How can a binder grip a site that mixes greasy side chains with polar backbone and charged groups? The DUF4160 domain-containing protein from Streptococcus poses this problem: a helix offers tyrosine, leucine and glutamate, while the start of the chain offers a proline-bearing loop and a short strand.

The target sequence is: MPTLYLNHGLRIYINNREKGHNKPHVHVLYRDEDYSFAFDGEQLAGGKLPRKQLKEVRLYLENHQDYLNELWQSDF

The starting binder is a nanobody (VHH): DVQLVESGGGLVQPGGSLRLSCAASGFTSSIYTMGWFRQAPGKEREFIGAIESVIGKTYYAVSEKGRFTISRDNSKNTLYLQMNSLRPEDTAVYYCAAAEAIVLGGNEDDYDYWGQGTLVTVSS

Folding the sequences together gives this model.
């Protein structure tokens, strides 16, 4: 499961085992809690992420759309 | 616990070529980016380029002029820098760096592990 981002106790990663016809998404690990987000920043699962971390996640997704789409389509 | 060891540095004449290697050891399964930096005497360390291990994408510094090529061994534990058409201004200590995340750029703070460097001298 490749790590996309690791800073400030926030880990964003992608799980190649969840590909297929699922909506493209990333996972976020913060303080042992798991969250998931679509590449457009829509939260798909998990509880409430604190405001600072939510902004950090959404900024990452906004700035890496092309790479994330390429990765999701790849054979990783 | 990741160790990076550069090799292949030395003295070369202008117009020559060198191939640098960086061998990674330790807990390398968590490494998703490896890259090259260099530091010329009296200058700031500068980014050359990097490769991420998931889809094999390479990224080069904007100032790179197409003389340098980054590649990785099929073993995934050895990074290479092929340098062609070397010039005196390429004289520097060349550093291998690695990151536990996919790094799409040359910000030194994003790299977690660093080698001790290998000296390349291009004599005029």
């Amino acid at each position: 499961m490749p790590t996309l981002y690791l800073n400030h106790g926030l880990r964003i990663y992608i799980n190649n085992r969840e590909k297929g016809h699922n909506k493209p998404h990333v996972h976020v690990l913060y303080r042992d809690e798991d969250y998931s987000f679509a590449f457009d920043g829509e939260q798909l699962a998990g509880g409430k992420l604190p405001r600072k971390q939510l902004k950090e996640v959404r900024l990452y997704l906004e700035n890496h759309q092309d790479y994330l789409n390429e990765l999701w389509q790849s054979d990783f | 616990d990741v160790q990076l060891v550069e090799s292949g540095g030395g003295l070369v004449q202008p117009g020559g070529s060198l191939r640098l290697s960086c061998a990674a050891s330790g807990f390398t399964s968590s490494i998703y980016t490896m890259g090259w930096f260099r530091q010329a005497p009296g200058k700031e360390r500068e980014f050359i380029g990097a490769i991420e291990s998931v889809i094999g994408k390479t990224y080069y510094a904007v100032s790179e002029k197409g003389r340098f090529t980054i590649s990785r061994d099929n073993s995934k534990n050895t990074l290479y820098l092929q340098m062609n058409s070397l010039r005196p201004e390429d004289t520097a200590v060349y550093y291998c760096a690695a990151a536990e995340a996919i790094v799409l750029g040359g910000n030194e703070d994003d790299y977690d592990y660093w080698g001790q460097g290998t000296l390349v001298t291009v004599s005029s």

Numbering runs sequentially along each chain, not by an antibody scheme. Every structure and binding effect here, however believable, is computed rather than measured. Each variant mutates the template, the best nanobody so far.

Q: What happens with Y32F and I55V? Binder Tyr32, in CDR1, rests on target Pro2 and Thr3; binder Ile55, in CDR2, lies against target Tyr67 and Glu70.

A: The variant ranks about the same, so the template stays. Phe32 keeps only target Pro2, and Val55 adds target Leu71. These and nearby contact shifts may balance out.

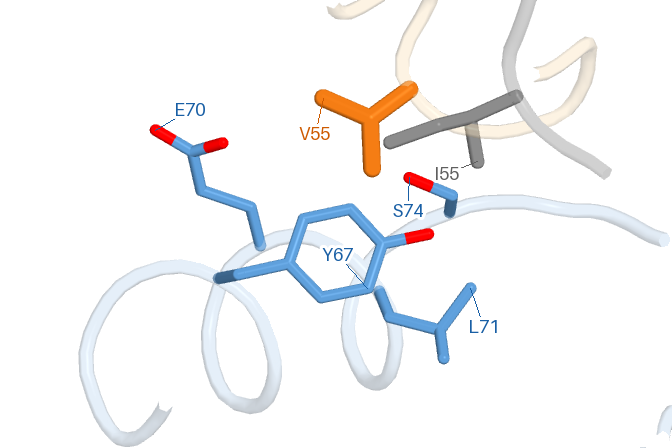
I55V is shown with the old side chain gray, the new one orange, and target Tyr67, Glu70 and Leu71 blue. Throughout, dashed lines are the polar contacts of just the one model drawn; the discussion ignores those that don't recur across predictions.

Q: How does Y32G fare with I102V? Binder Tyr32 touches target Pro2 and Thr3; binder Ile102, in CDR3, meets target Tyr67 and makes a backbone-to-backbone hydrogen bond with target Thr3.

A: It is predicted to bind better and becomes the template. Gly32 makes no lasting contact, while Val102 keeps both interactions and adds target Leu4. Binder Ile55 gains target Leu71, and binder Glu100 forms a salt bridge with target Arg11. Smaller residues may let the loops settle closer, but neither mutation can be credited alone.

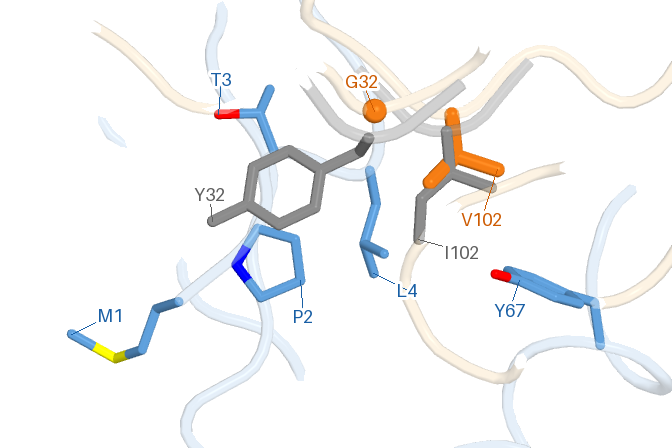
I102V and Y32G appear with target Pro2, Thr3, Leu4 and Tyr67.

Q: What does E100K do? Binder Glu100, in CDR3, pairs with target Arg11.

A: The charge reversal is predicted to be harmless but is not kept. Lys100 only grazes target Thr3 and Leu6, suggesting that the lost salt bridge contributes little.

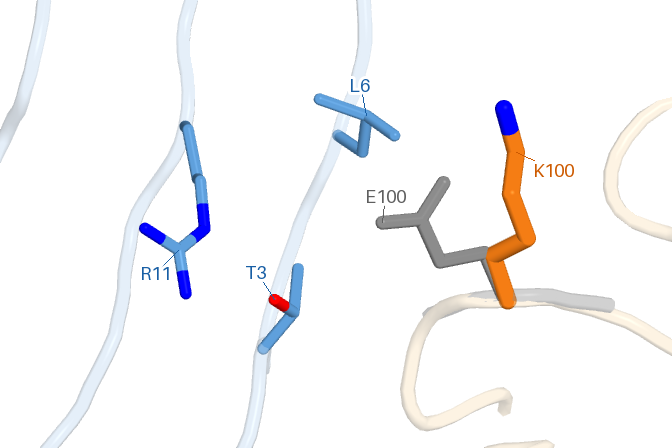
E100K is drawn with target Thr3, Leu6 and Arg11.

Q: What about I55L? Binder Ile55 contacts Tyr67, Glu70 and Leu71 on the target helix.

A: The predicted effect is neutral, and the template stands. Leucine covers the same three residues, so the exact branching seems unimportant here.

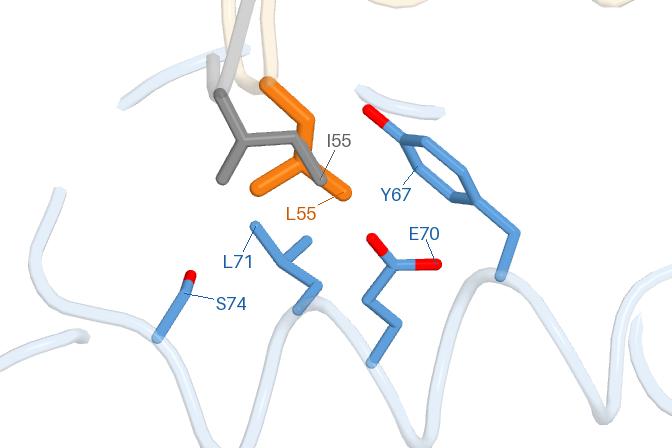
I55L sits beside target Tyr67, Glu70 and Leu71.

Q: What follows from S30K, Y59E and V102I? Binder Ser30 (CDR1) has no stable contact, binder Tyr59 (CDR2) brushes target Tyr67, and binder Val102 engages target Thr3, Leu4 and Tyr67.

A: This variant ranks lower and is dropped. Lys30 and Glu59 find no steady partners, and Ile102 keeps valine's contacts. Binder Ile55 loses target Leu71, and binder Leu104 loses target Tyr67. Looser helix packing may be the cause, though the responsible mutation is unclear.

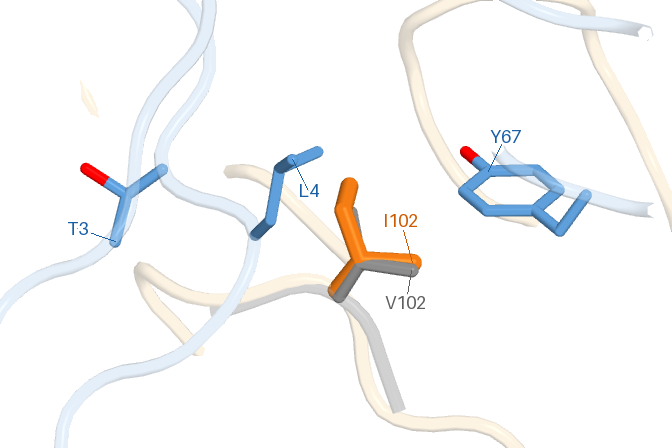
V102I is shown with target Thr3, Leu4 and Tyr67.

Q: How do V102H and L104M fare in CDR3? Binder Val102 meets target Thr3, Leu4 and Tyr67; binder Leu104 leans on target His64 and Tyr67.

A: The pair is predicted to bind far worse and is discarded. The nanobody cannot be placed reliably, so new contacts are unknown. Histidine's polar ring may suit valine's niche poorly, but methionine could also contribute.

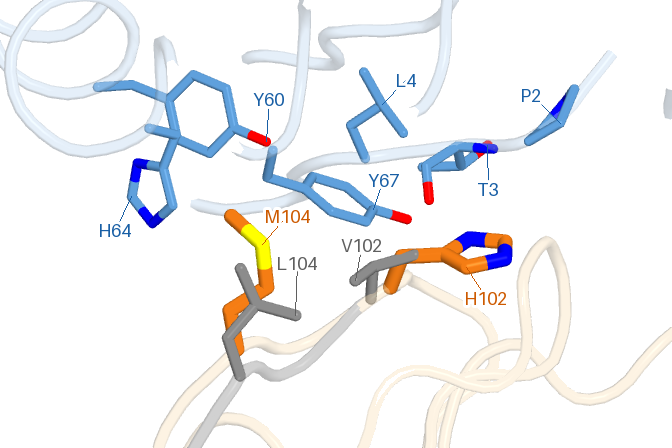
V102H and L104M appear with target Thr3, Leu4, His64 and Tyr67.

Q: What does V102F do alone, replacing that same valine against target Thr3, Leu4 and Tyr67?

A: It ranks far lower, with no trustworthy binding arrangement, so Val102 stays. Phenylalanine is hydrophobic too, which points to size: a ring probably cannot fit while the two backbones stay close enough to hydrogen-bond.

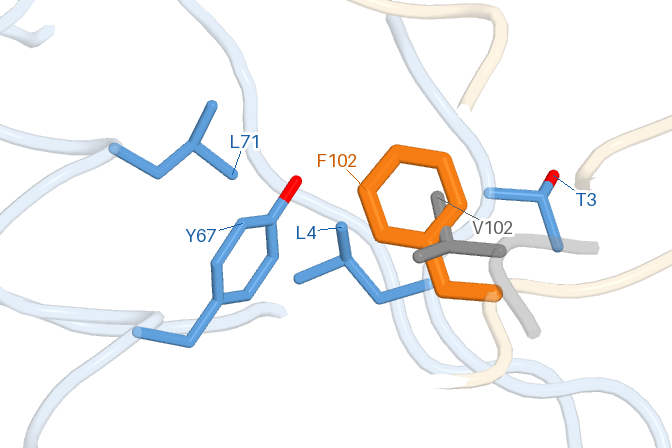
V102F is drawn with target Thr3, Leu4, Tyr67 and Leu71.

Q: What is the effect of V54Y? Binder Val54, in CDR2, touches target Pro2, Leu71 and Phe76.

A: The mutation is predicted to be helpful and joins the template. Tyr54 has the same three partners, and its broad ring may cover this hydrophobic patch more fully.

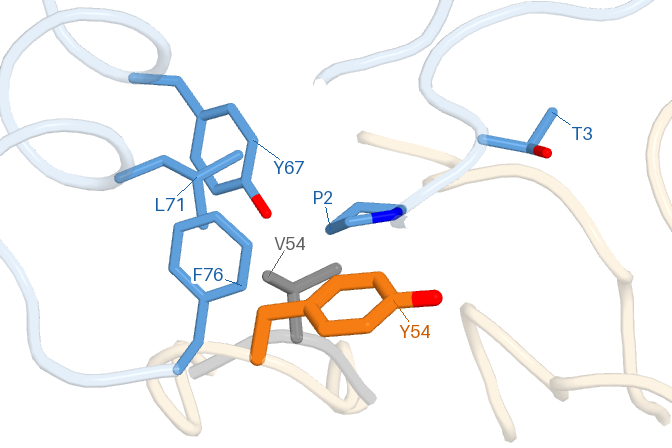
V54Y is shown with target Pro2, Leu71 and Phe76.

Q: What happens with G32F, E100K and N107D? Binder Gly32 and Asn107 (CDR3) lack stable contacts, while binder Glu100 pairs with target Arg11.

A: The predicted effect is strongly negative, and the template is unchanged. Phe32 reaches target Thr3, Lys100 skims target Thr3 and Leu6, and Asp107 has no steady partner. Since E100K is neutral on the earlier template, suspicion falls on the other two mutations.

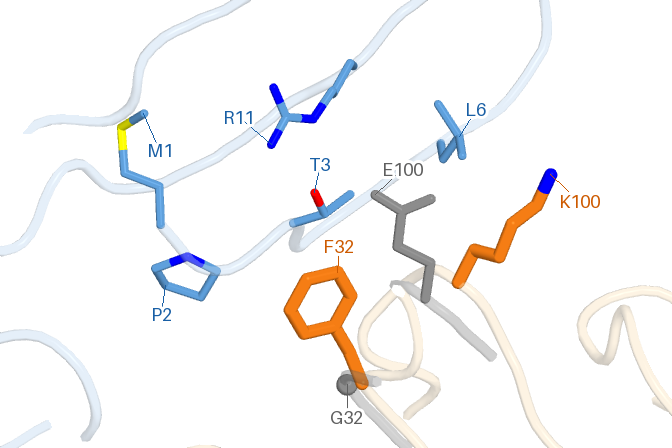
E100K and G32F appear with target Pro2, Thr3, Leu6 and Arg11.

Q: And G32F by itself, where the binder's glycine has no lasting contact?

A: It ranks far lower and is set aside. No dependable complex emerges, so this mutation alone is enough to upset this template. Rings at binder positions 32 and 54 can each reach target Pro2, and Phe32 may crowd Tyr54.

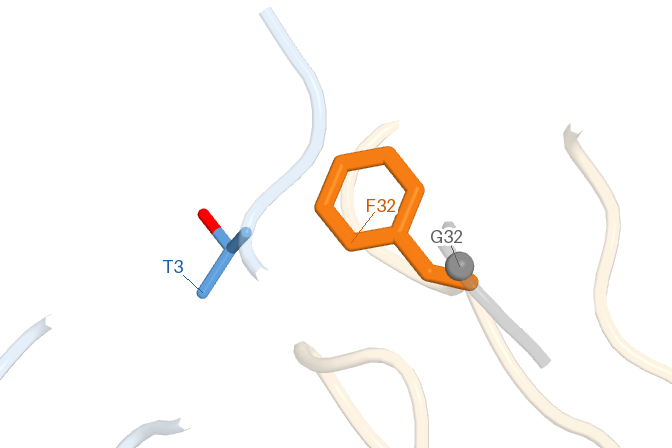
G32F is drawn beside target Thr3.

Q: How do E100S and A101I fare? In CDR3, binder Glu100 pairs with target Arg11, and binder Ala101 rests on target Tyr5.

A: The variant is predicted to bind worse and is not kept. Ser100 has no steady partner, and Ile101 touches target Thr3 instead of Tyr5. The salt bridge seems dispensable, so isoleucine, which branches close to the backbone, may sit awkwardly against the strand, though its effect is not isolated.

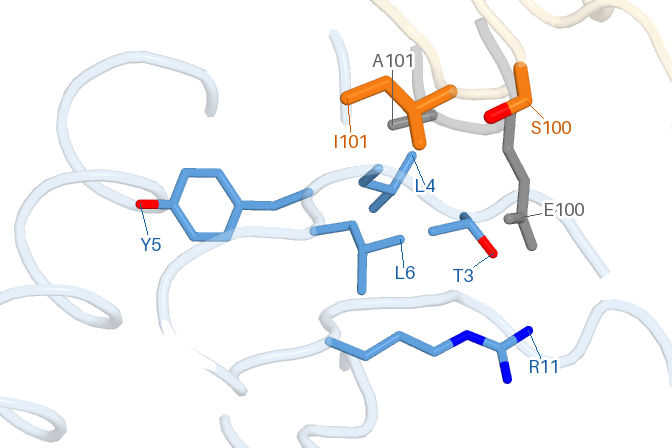
A101I and E100S are shown with target Thr3, Tyr5 and Arg11.

Q: What does Y54R do? Binder Tyr54 covers target Pro2, Leu71 and Phe76.

A: It is predicted to be very harmful, and Tyr54 stays. The nanobody has no convincing placement, probably because this nonpolar patch cannot compensate arginine's charge for the water it must shed.

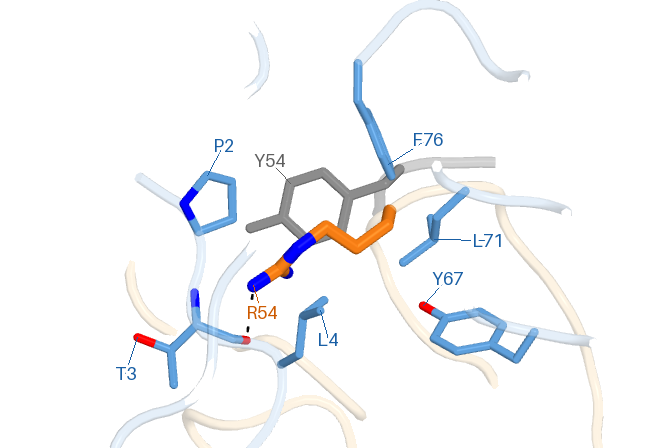
Y54R appears with target Pro2, Leu71 and Phe76.

Q: What about Y59K? Binder Tyr59 makes only glancing contact with target Tyr67.

A: The ranking is about level, and the template remains. Lys59 has no stable contact, fitting a peripheral position. Binder Leu104 also loses target His64 and Tyr67, and the contacts do not explain why this costs so little.

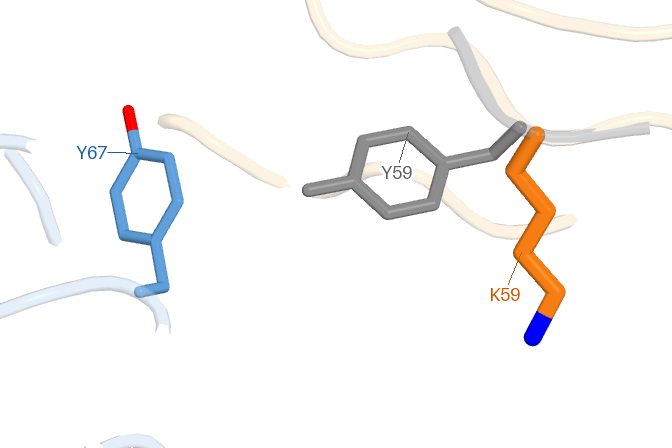
Y59K is shown near target Tyr67.

Q: What comes of Y54N with A101G? Binder Tyr54 contacts target Pro2, Leu71 and Phe76; binder Ala101 contacts target Tyr5.

A: Together they rank far lower and are discarded, yielding no reliable complex. Both remove nonpolar surface, and glycine may also loosen CDR3, so either could be responsible.

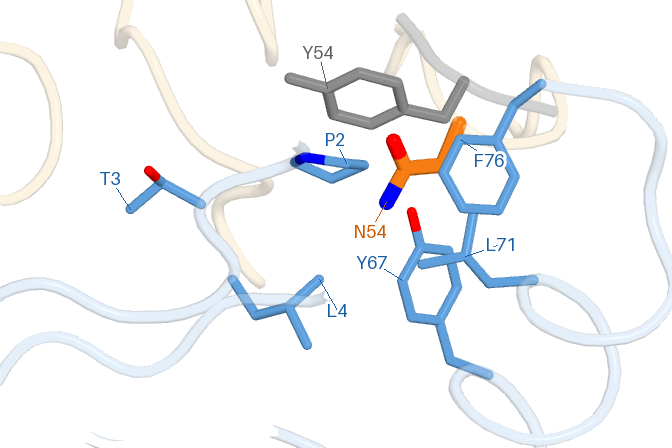
Y54N, laid onto the earlier design's pose, is shown with target Pro2, Leu71 and Phe76.

Q: How does A101W fare? Binder Ala101 lies against Tyr5 of the target strand.

A: Tryptophan is predicted to be harmless but is not adopted. It spreads across target Thr3, Leu4, Tyr5 and Leu6, while binder Glu100 loses its salt bridge. There appears to be room for a flat ring, although the added contacts bring no net gain.

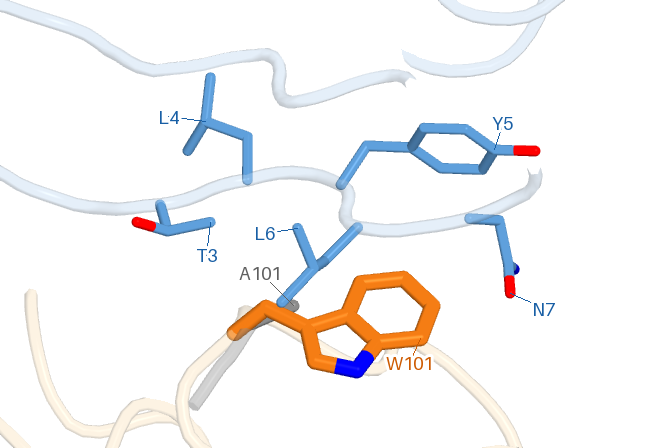
A101W is drawn with target Thr3, Leu4, Tyr5 and Leu6.

Q: What does Y59F do, removing the hydroxyl from the binder tyrosine that brushes target Tyr67?

A: It ranks about the same, leaving the template as it is. Phe59 makes no lasting contact, suggesting that the hydroxyl matters little.

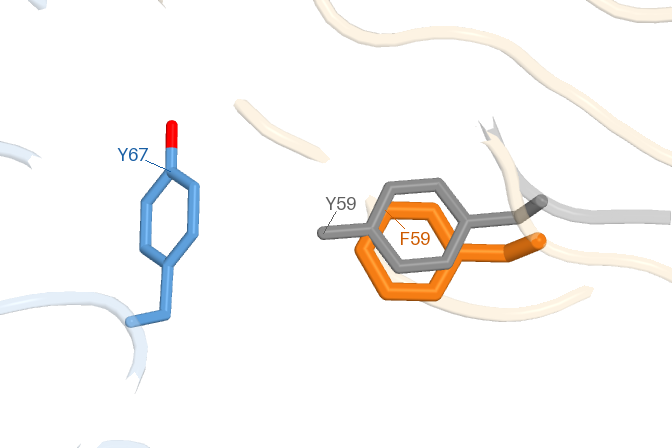
Y59F appears near target Tyr67.

Q: What happens with G32F, Y54V and N107D? Binder Gly32 and Asn107 have no steady partners; binder Tyr54 covers target Pro2, Leu71 and Phe76.

A: The variant ranks higher and becomes the template. Phe32 lies on target Pro2 and Thr3, Val54 keeps tyrosine's three partners, and Asp107 has no stable contact. Binder Ile55 loses target Leu71, and binder Glu100 loses its salt bridge. Phe32 ranks poorly alongside Tyr54, so valine plausibly makes room for it, though a contribution from Asp107 cannot be excluded.

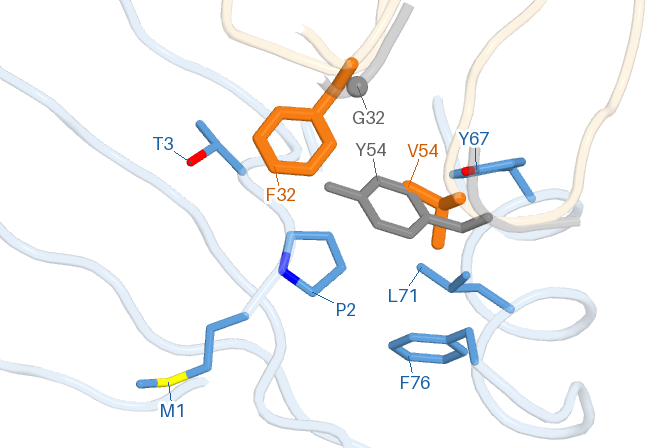
Y54V and G32F are shown with target Pro2, Thr3, Leu71 and Phe76.

This variant is the best overall, differing from the start by Y32F, I102V and N107D. It ranks far higher than the starting nanobody, and its interface is modelled with moderate confidence.

Its sequence is: DVQLVESGGGLVQPGGSLRLSCAASGFTSSIFTMGWFRQAPGKEREFIGAIESVIGKTYYAVSEKGRFTISRDNSKNTLYLQMNSLRPEDTAVYYCAAAEAVVLGGDEDDYDYWGQGTLVTVSS

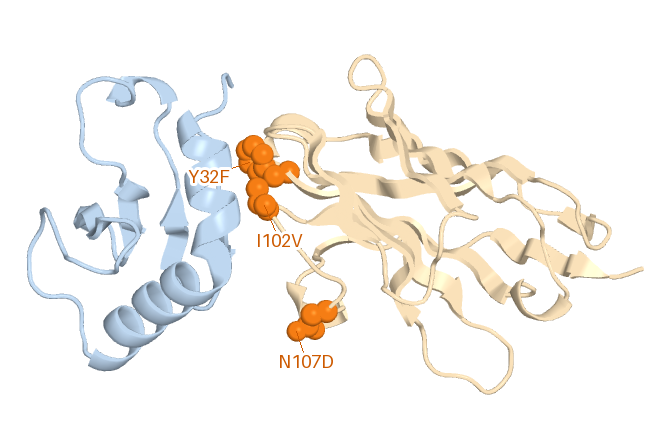
The whole final complex shows the target pale blue, the binder pale orange, and side chains that differ from the start as orange spheres.

The predictions favor a binder that spans the target's first few residues and its helix with closely fitted, mostly hydrophobic side chains. At binder position 102 they favor a compact valine, touching target Leu4 and Tyr67 while its backbone bonds to target Thr3. Binder Glu52 hydrogen-bonds to target Tyr67, aliphatic binder residues at 55 and 104 flank that ring, and binder Lys57 pairs with target Glu70, although positions 52 and 57 are untested.

Binder position 54 does best with valine or tyrosine against target Pro2, Leu71 and Phe76. It seems to share space with binder position 32, so the predictions favor one ring between them, with Phe32 and Val54 in the top design. Binder position 101 accepts alanine or tryptophan along the strand, and positions 59 and 100 tolerate the single mutations tried. The predictions argue against a ring at 102, a charged or small polar residue at 54, and rings at both 32 and 54.